# Nanobody mutations against Holospora BolA

The target is the transcriptional regulator BolA from Holospora.

Target sequence: MNFTTDSSVTNVVWVHQQLIQAFPGALVTVTDTRKDDQHLSVHIITALFKDVSLIQRHRQVYSALQGETGYRVHALSLCTQTPEEAS

Starting nanobody, numbered sequentially along the chain: QVQLVESGGGSVQAGGSLRLSCAASGSTSNLNSYGWYRQAPGKQRELVAAIDFFGRTRYADFVKGRFTISRDNAKNTVYLQMNSLKPEDTAVYYCKALVLDLSHDNGAYDYWGQGTQVTVSS

The two are predicted to dock like this:
């Protein structure tokens, strides 16, 4: 079970780490929208999403977070794009 | 909306087994993942087990291989097989479902069941 209990790891940092590991080469931005380290917004841009439906992109993101959404992180909002969609 | 109905709770002697079920109904097409949580009197609700859309599972440390989460996507049902039960497992057990919201870069909604009592006597 991963916690933010080492001296510097917030949920923002933890989510970012999981996503860059799961999506090599992705541009990942994680924002703490309520300044509580519990309500996070994620923007992820990767060519790995080419021809992947929106629901499947979101399922892959939630799977990369190991079931911690709703436990470690209270709420997560996602924006999932290919580089072409982001330009 | 999604509704979750737990069943399978009850009373059992220490060392016994129970199987909990949680059936999801309603608008389930974007249903993603499930979790089982428990809450004993005077304690905080704690994660017991979770299962993602792809069937990958996660367990709290106290489970130590005694419980198994599984899902049947055709029935929109999640299960918790509880073996080698101990008195300290006595709690109300809650099912949670995460349902994706794809309408506007929104994340997801959590839905909770009503809970089912598990009582383990020594």
């Amino acid at each position: 079970m991963n916690f933010t209990t080492d001296s510097s790891v917030t949920n923002v940092v933890w989510v970012h780490q999981q996503l860059i590991q799961a999506f090599p080469g992705a541009l990942v931005t994680v924002t703490d929208t309520r300044k509580d380290d519990q309500h996070l917004s994620v923007h992820i841009i990767t060519a790995l999403f080419k021809d992947v439906s929106l629901i499947q992109r979101h399922r892959q993101v939630y799977s990369a977070l190991q079931g911690e959404t709703g436990y470690r992180v209270h709420a997560l909002s996602l924006c999932t794009q290919t580089p072409e969609e982001a330009s | 909306q999604v509704q979750l109905v737990e069943s399978g709770g009850g009373s059992v002697q220490a060392g016994g087994s129970l199987r909990l079920s949680c059936a999801a109904s309603g608008s389930t097409s974007n249903l993603n993942s499930y979790g089982w949580y428990r809450q004993a009197p005077g304690k905080q609700r704690e994660l017991v087990a979770a299962i993602d859309f792809f069937g990958r599972t996660r367990y709290a440390d106290f489970v130590k291989g005694r419980f198994t989460i599984s899902r049947d996507n055709a029935k929109n049902t999640v299960y918790l097989q509880m073996n080698s039960l101990k008195p300290e497992d006595t709690a109300v057990y809650y099912c949670k479902a995460l349902v994706l919201d794809l309408s506007h870069d929104n994340g997801a909604y959590d839905y909770w069941g009503q809970g089912t009592q598990v009582t383990v006597s020594s």

All structures and binding changes here come from computer prediction, not from measurement.

## The CDR loops and the target helix

What happens with Leu31Val in CDR1 and Leu98Phe in CDR3?

Result: Predicted affinity is far lower, and no reliable complex emerges. The original Leu31 grazes target Arg59, while Leu98 rests against target Tyr62. An aromatic ring may crowd that contact, but either mutation could be responsible.

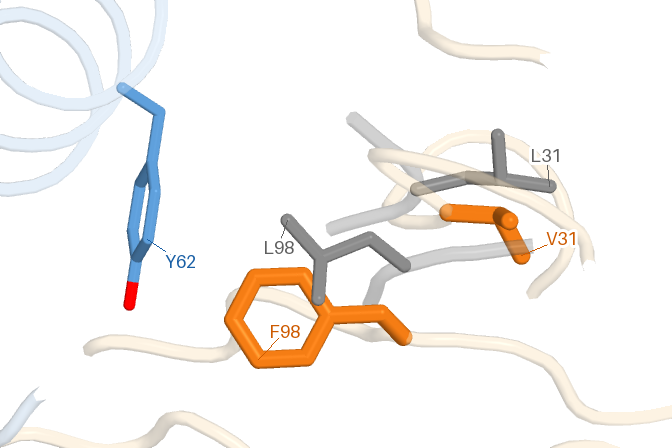
Leu31Val and Leu98Phe with target Tyr62; in the close-ups, old side chains are gray, new ones orange and target residues blue. These views use one predicted model apiece and draw its polar contacts as dashes; the text goes by what most predictions agree on, which may be fewer bonds.

How does Leu100Phe in CDR3 fare?

Result: It is predicted to impair binding severely. Leu100 also lies against target Tyr62, and phenylalanine leaves the binding geometry uncertain. Both are hydrophobic, so size or shape probably matters here.

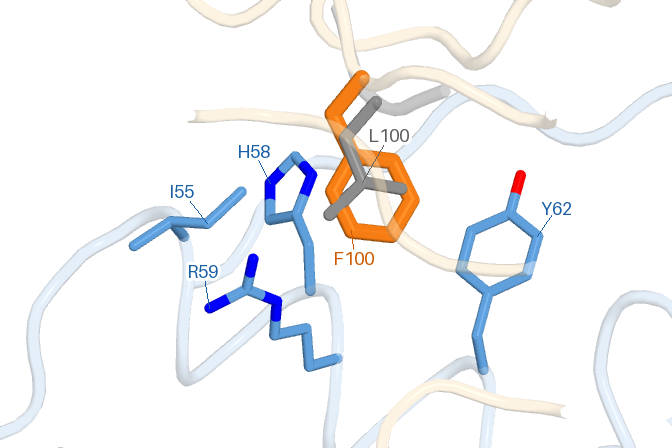
Leu100Phe with target Ile55, His58, Arg59 and Tyr62.

What if Leu100Phe comes with Asn30Ile in CDR1 and Asp52Asn in CDR2?

Result: The calculation strongly disfavors the combination and cannot place it reliably. Asn30 originally contacts target Ile55, and Asp52 hydrogen-bonds to target Ser63. Leu100Phe alone could explain the outcome.

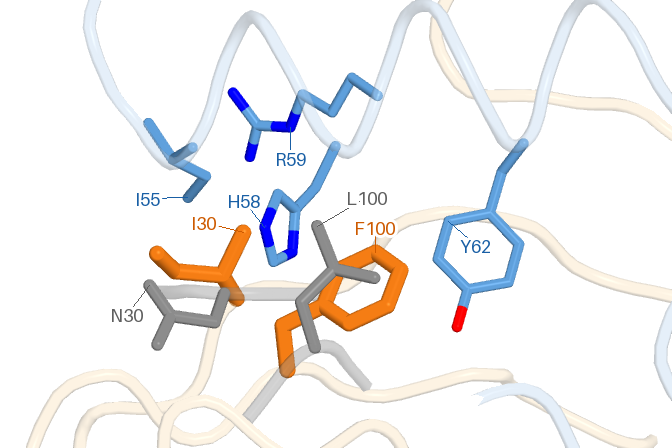
Leu100Phe and Asn30Ile overlaid on the earlier pose, with target Ile55, His58, Arg59 and Tyr62.

What about Asp52Asn with Asp105Glu and Gly107Tyr in CDR3?

Result: This variant is expected to bind far more weakly, with no dependable arrangement. Asp105 originally makes a backbone hydrogen bond to target Ser77, and Gly107 skims target Tyr62 and Leu76. Tyrosine could crowd this spot, though its effect is not isolated.

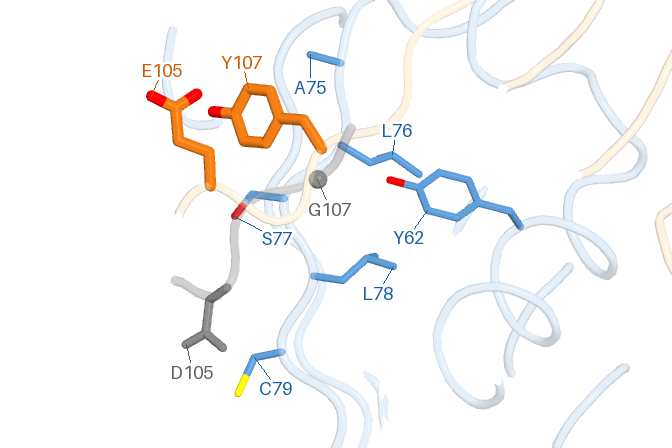
Gly107Tyr and Asp105Glu with target Tyr62 and Ala75 through Cys79.

## CDR2 and the flanking loops

What does Thr57Pro in CDR2 do?

Result: It is predicted to improve binding greatly and becomes the working design. Thr57 has no consistent contact, and proline only brushes target Met1. Elsewhere, binder Ser33 gains a hydrogen bond to the target's Gly67 backbone, Tyr37 gains one to target Glu68, and Ala50 meets target Phe3, while Asp105 loses its bond to target Ser77. Proline restricts the backbone, so it may help indirectly by shaping CDR2.

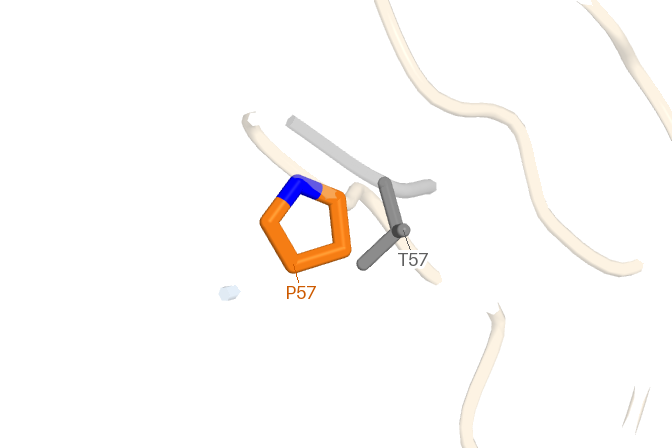
Thr57Pro, with no target residue close enough to draw.

How do Pro57Phe and Asp105Pro fare together?

Result: They are expected to hurt badly, leaving the complex poorly defined. Pro57 and Asp105 only lightly touch the target, the latter at Ser77 and Leu78. Removing one proline and adding another may reshape both loops.

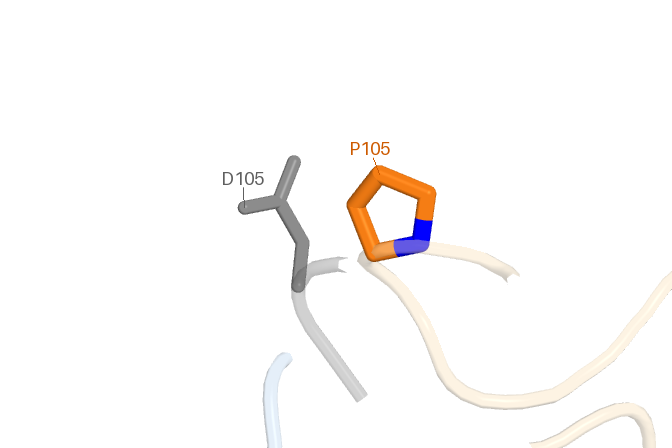
Asp105Pro, with no target residue close enough to draw.

What follows from Leu31Trp, Arg58Phe in CDR2 and Ala108Ile in CDR3?

Result: Predicted affinity drops sharply, and placement is unreliable. Binder Arg58 normally lies against target Met1, Phe3 and Gln66, while Ala108 grazes target Tyr62 and Leu76. Added bulk at 31 or 108, or lost polarity at 58, could contribute.

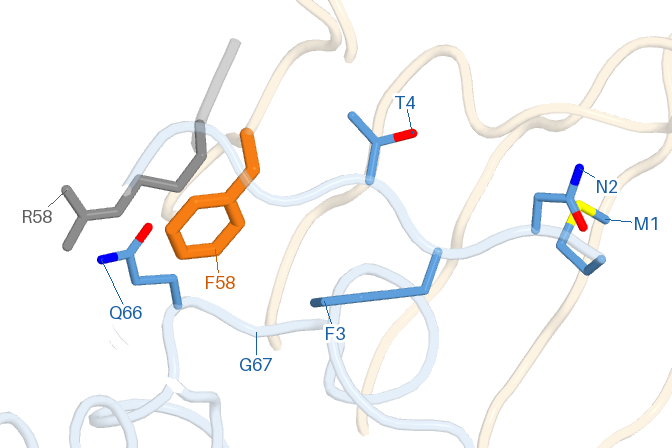
Arg58Phe with target Met1 through Thr4, Gln66 and Gly67.

What is the effect of Asn30Asp?

Result: It is predicted to impair binding. Both residues contact target Ile55, so the contacts do not explain the difference. A charge may be less comfortable than a neutral amide beside that hydrocarbon side chain.

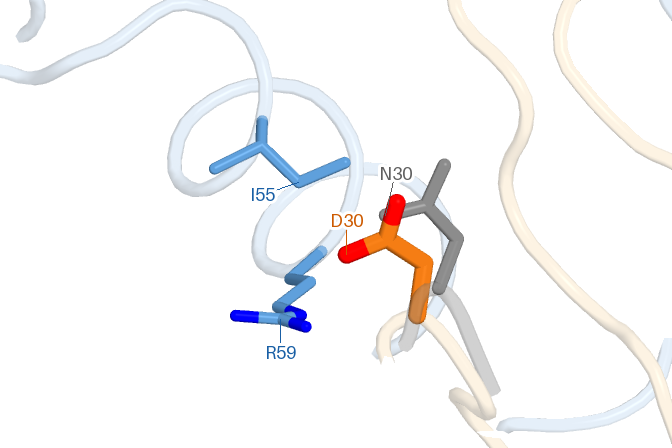
Asn30Asp with target Ile55 and Arg59.

What about Leu31Lys with Phe54Leu in CDR2?

Result: The pair is strongly disfavored by the calculation, with no trustworthy docking. Binder Phe54 covers target Arg59, Gln60 and Ser63, and leucine offers less surface. Lysine could also bring an unwelcome positive charge near target Arg59.

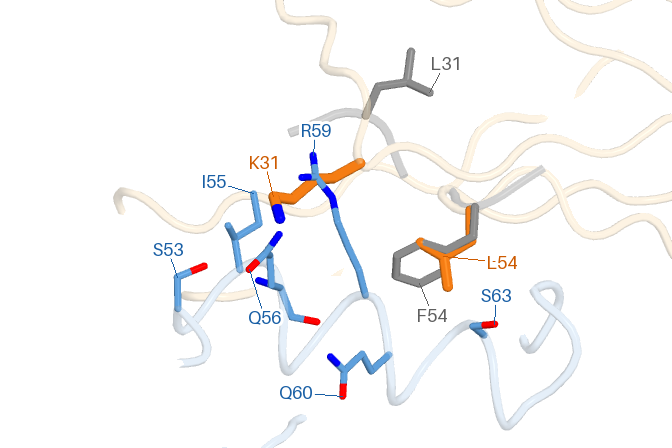
Phe54Leu and Leu31Lys overlaid on the earlier pose, with target Ser53, Ile55, Gln56, Arg59, Gln60 and Ser63.

How do Arg58Asn and Asp105Ser perform?

Result: Predicted affinity is higher, and both join the working design. Where arginine lies against target Met1, Phe3 and Gln66, asparagine keeps Phe3 and hydrogen-bonds to the Gln66 backbone. Ser105, like aspartate, only brushes target Ser77. The new bond is a plausible explanation, but the mutations' contributions cannot be separated.

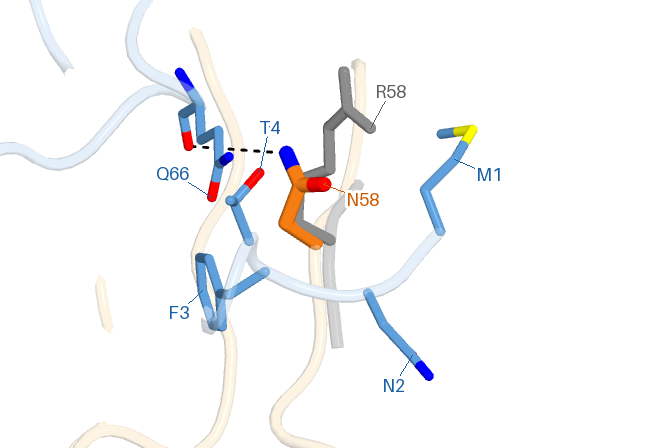
Arg58Asn with target Met1 through Thr4 and Gln66.

What happens with Leu31Val and Phe54Ile?

Result: The variant is predicted to bind much more weakly, and its position is uncertain. In the working design, Leu31 makes a backbone hydrogen bond to target Arg59. Valine might disturb that backbone, and isoleucine lacks the flat face Phe54 presents to the helix.

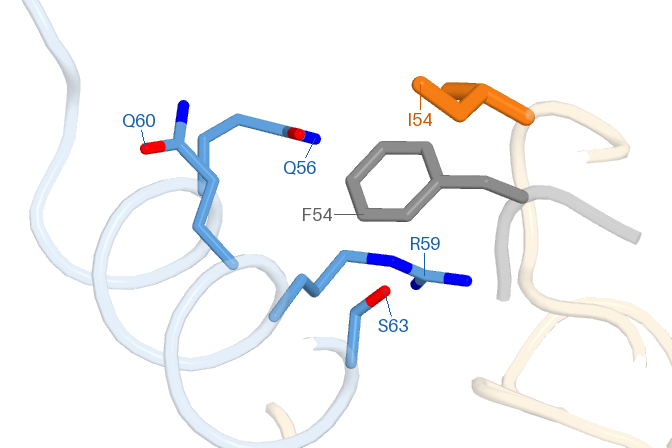
Phe54Ile with target Gln56, Arg59, Gln60 and Ser63.

## Around the target's Gln66 to Tyr71 loop

What do Asn32Asp and Tyr34Met in CDR1 do alongside Asp110Glu in CDR3?

Result: Together they are expected to help, and all enter the working design. Asp32 keeps asparagine's light contacts with target Arg59 and Tyr62 and adds Gly67. Position 34 has no steady contact either way. Position 110, previously without a partner, now sits near the like-charged target Glu68, normally a drawback.

The benefit may be indirect. Binder Lys96 gains contact with target Glu68, Leu100 meets target His58 as Asn106 leaves it, and Ser105 forms a backbone hydrogen bond to target Ser77. No single mutation can be credited.

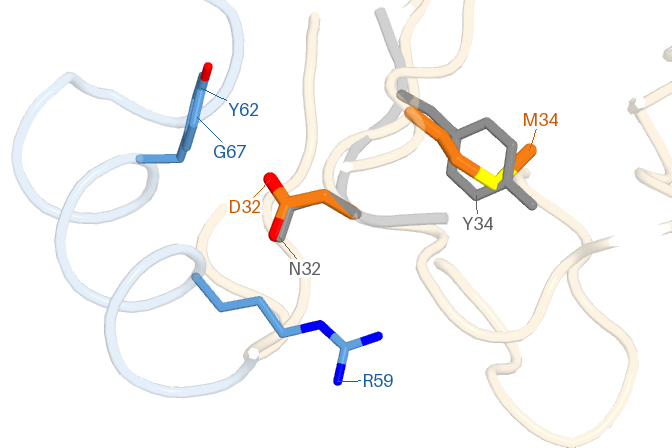
Asn32Asp and Tyr34Met with target Arg59, Tyr62 and Gly67.

How does Asn58Met fare?

Result: Predicted affinity is much lower. Asparagine now contacts target Met1, Phe3 and Gln66; methionine keeps only the latter two. Binder Leu47, Lys96 and Glu110 lose contact with target Glu68, although Arg56 gains a hydrogen bond to target Ser63. A compact polar residue may seat this region better.

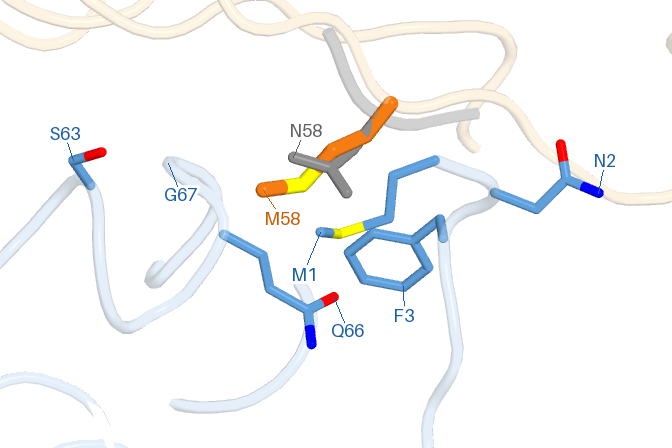
Asn58Met with target Met1 through Phe3, Ser63, Gln66 and Gly67.

## Both ends of the helix

What about Leu102Ser and Glu110Thr in CDR3?

Result: The calculation disfavors them. Leu102 nestles against target Leu54, Ile55 and His58, whereas serine has no lasting contact. Thr110 touches target Gly70 and removes the like-charge pairing, and Asp32 gains a salt bridge to target Arg59. Lost hydrophobic contact may outweigh these gains, as may the loss of hydrogen bonds from binder Ser29 and Ser33 to target Arg59 and Gly67.

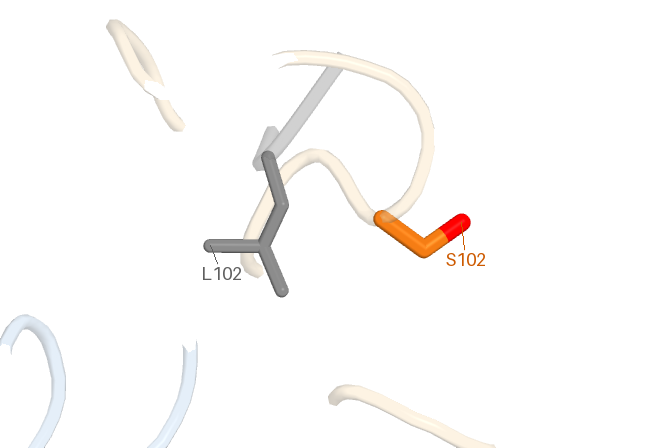
Leu102Ser, with the old binder overlaid on the new pose and no target residue close enough to draw.

How do Phe53Tyr in CDR2 and Leu102Trp perform?

Result: They are predicted to impair binding greatly. Tyr53 retains contact with target Arg59 and adds a hydrogen bond, while Trp102 keeps leucine's partners. Asp32 gains the salt bridge, but Ser29 and Ser33 again lose their bonds. Larger side chains may shift the fit, though the contacts alone do not explain so large a decline.

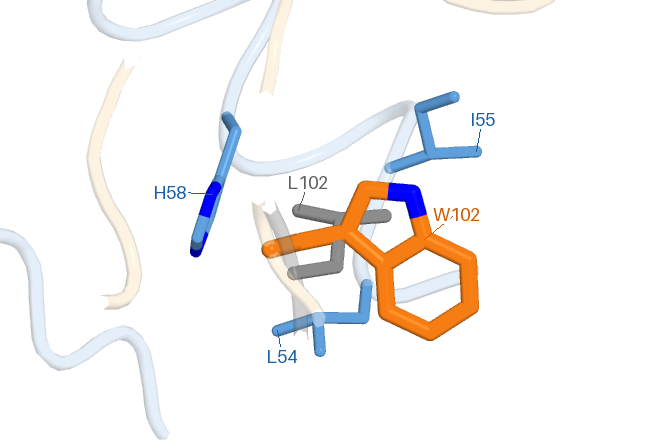
Leu102Trp with target Leu54, Ile55 and His58.

What does Arg56Leu in CDR2 do?

Result: It is expected to hurt substantially. Both side chains merely graze target Ser63. Although binder Asn106 regains target His58, Ser33 and Tyr37 lose their hydrogen bonds to target Gly67 and Glu68. Arginine may therefore support the wider arrangement.

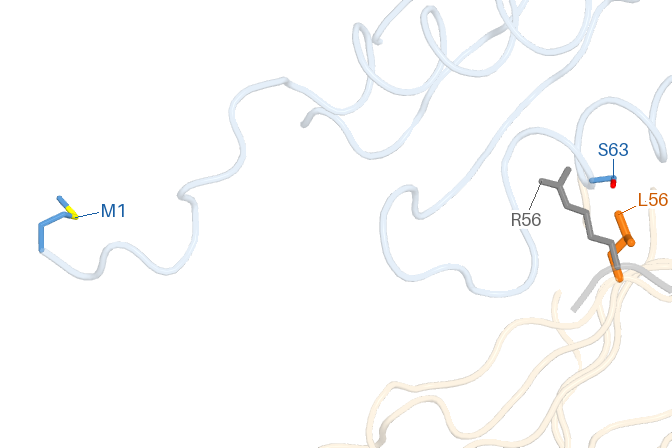
Arg56Leu with target Met1 and Ser63.

What follows from Leu31Pro, Leu98Asp and Leu100Phe?

Result: Predicted affinity is far lower, with no credible complex. Proline constrains the backbone that bonds to target Arg59, aspartate puts charge where leucine meets target Tyr62, and Leu100Phe is already disfavored alone. Any could contribute.

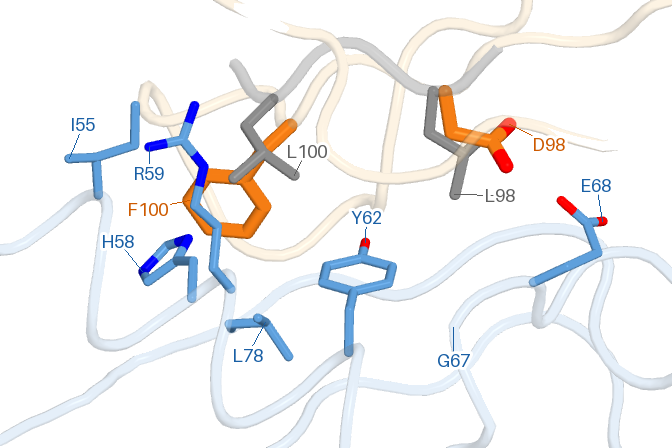
Leu100Phe and Leu98Asp overlaid on the earlier pose, with target residues including His58 and Tyr62.

What about Asp52Ser, Ser105Arg and Glu110His?

Result: This variant is predicted to bind far more weakly. Ser52 preserves the hydrogen bond to target Ser63, but Arg105 loses the backbone bond to target Ser77. His110 trades proximity to target Glu68 for contact with Thr69 and Gly70. Despite gains including Asp32's salt bridge, Ser33 and Tyr37 lose their bonds to the target loop, which may explain the decline.

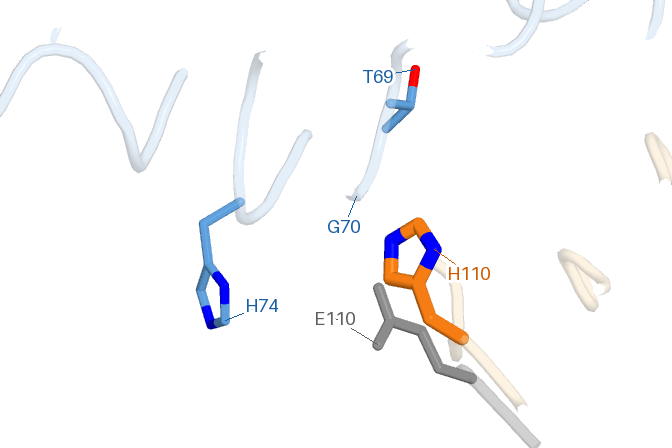
Glu110His with target Thr69, Gly70 and His74.

## What this target wants from a binder

The best design carries Asn32Asp, Tyr34Met, Thr57Pro, Arg58Asn, Asp105Ser and Asp110Glu. Its interface is confidently modelled, and its predicted affinity is far above the starting nanobody's.

Final sequence: QVQLVESGGGSVQAGGSLRLSCAASGSTSNLDSMGWYRQAPGKQRELVAAIDFFGRPNYADFVKGRFTISRDNAKNTVYLQMNSLKPEDTAVYYCKALVLDLSHSNGAYEYWGQGTQVTVSS

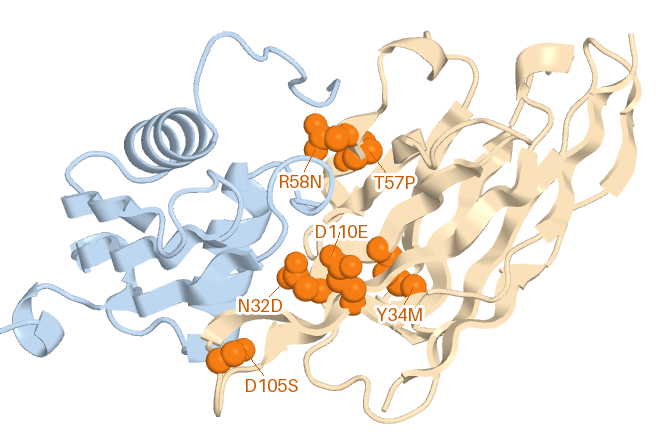
The final complex, with the target pale blue, the binder pale orange and side chains that differ from the start as orange spheres.

Along the target helix, the predictions favor binder leucines at 98, 100 and 102 against Leu54, Ile55, His58 and Tyr62, and phenylalanines at 53 and 54 around Arg59. Of these, only Leu100 is tested alone. Neutral Asn30 is preferred over aspartate beside target Ile55, and binder position 52 supplies a hydrogen bond to target Ser63.

In CDR2, the calculation favors Arg56, Pro57 and compact, polar Asn58, next to the target's N-terminus. It also favors designs in which binder Ser33 and Tyr37 hydrogen-bond to target Gly67 and Glu68. In the best design, Lys96 forms a salt bridge with that glutamate, and CDR3 backbone bonds reach the target strand at Ser77 and Leu78.

The predictions argue against phenylalanine at 100, aspartate at 30, leucine at 56 and methionine at 58. Replacing Leu31 is disfavored too, though always alongside other mutations. An added salt bridge or a relieved charge clash is no guarantee of higher predicted affinity when existing hydrogen bonds to the target's loop are lost.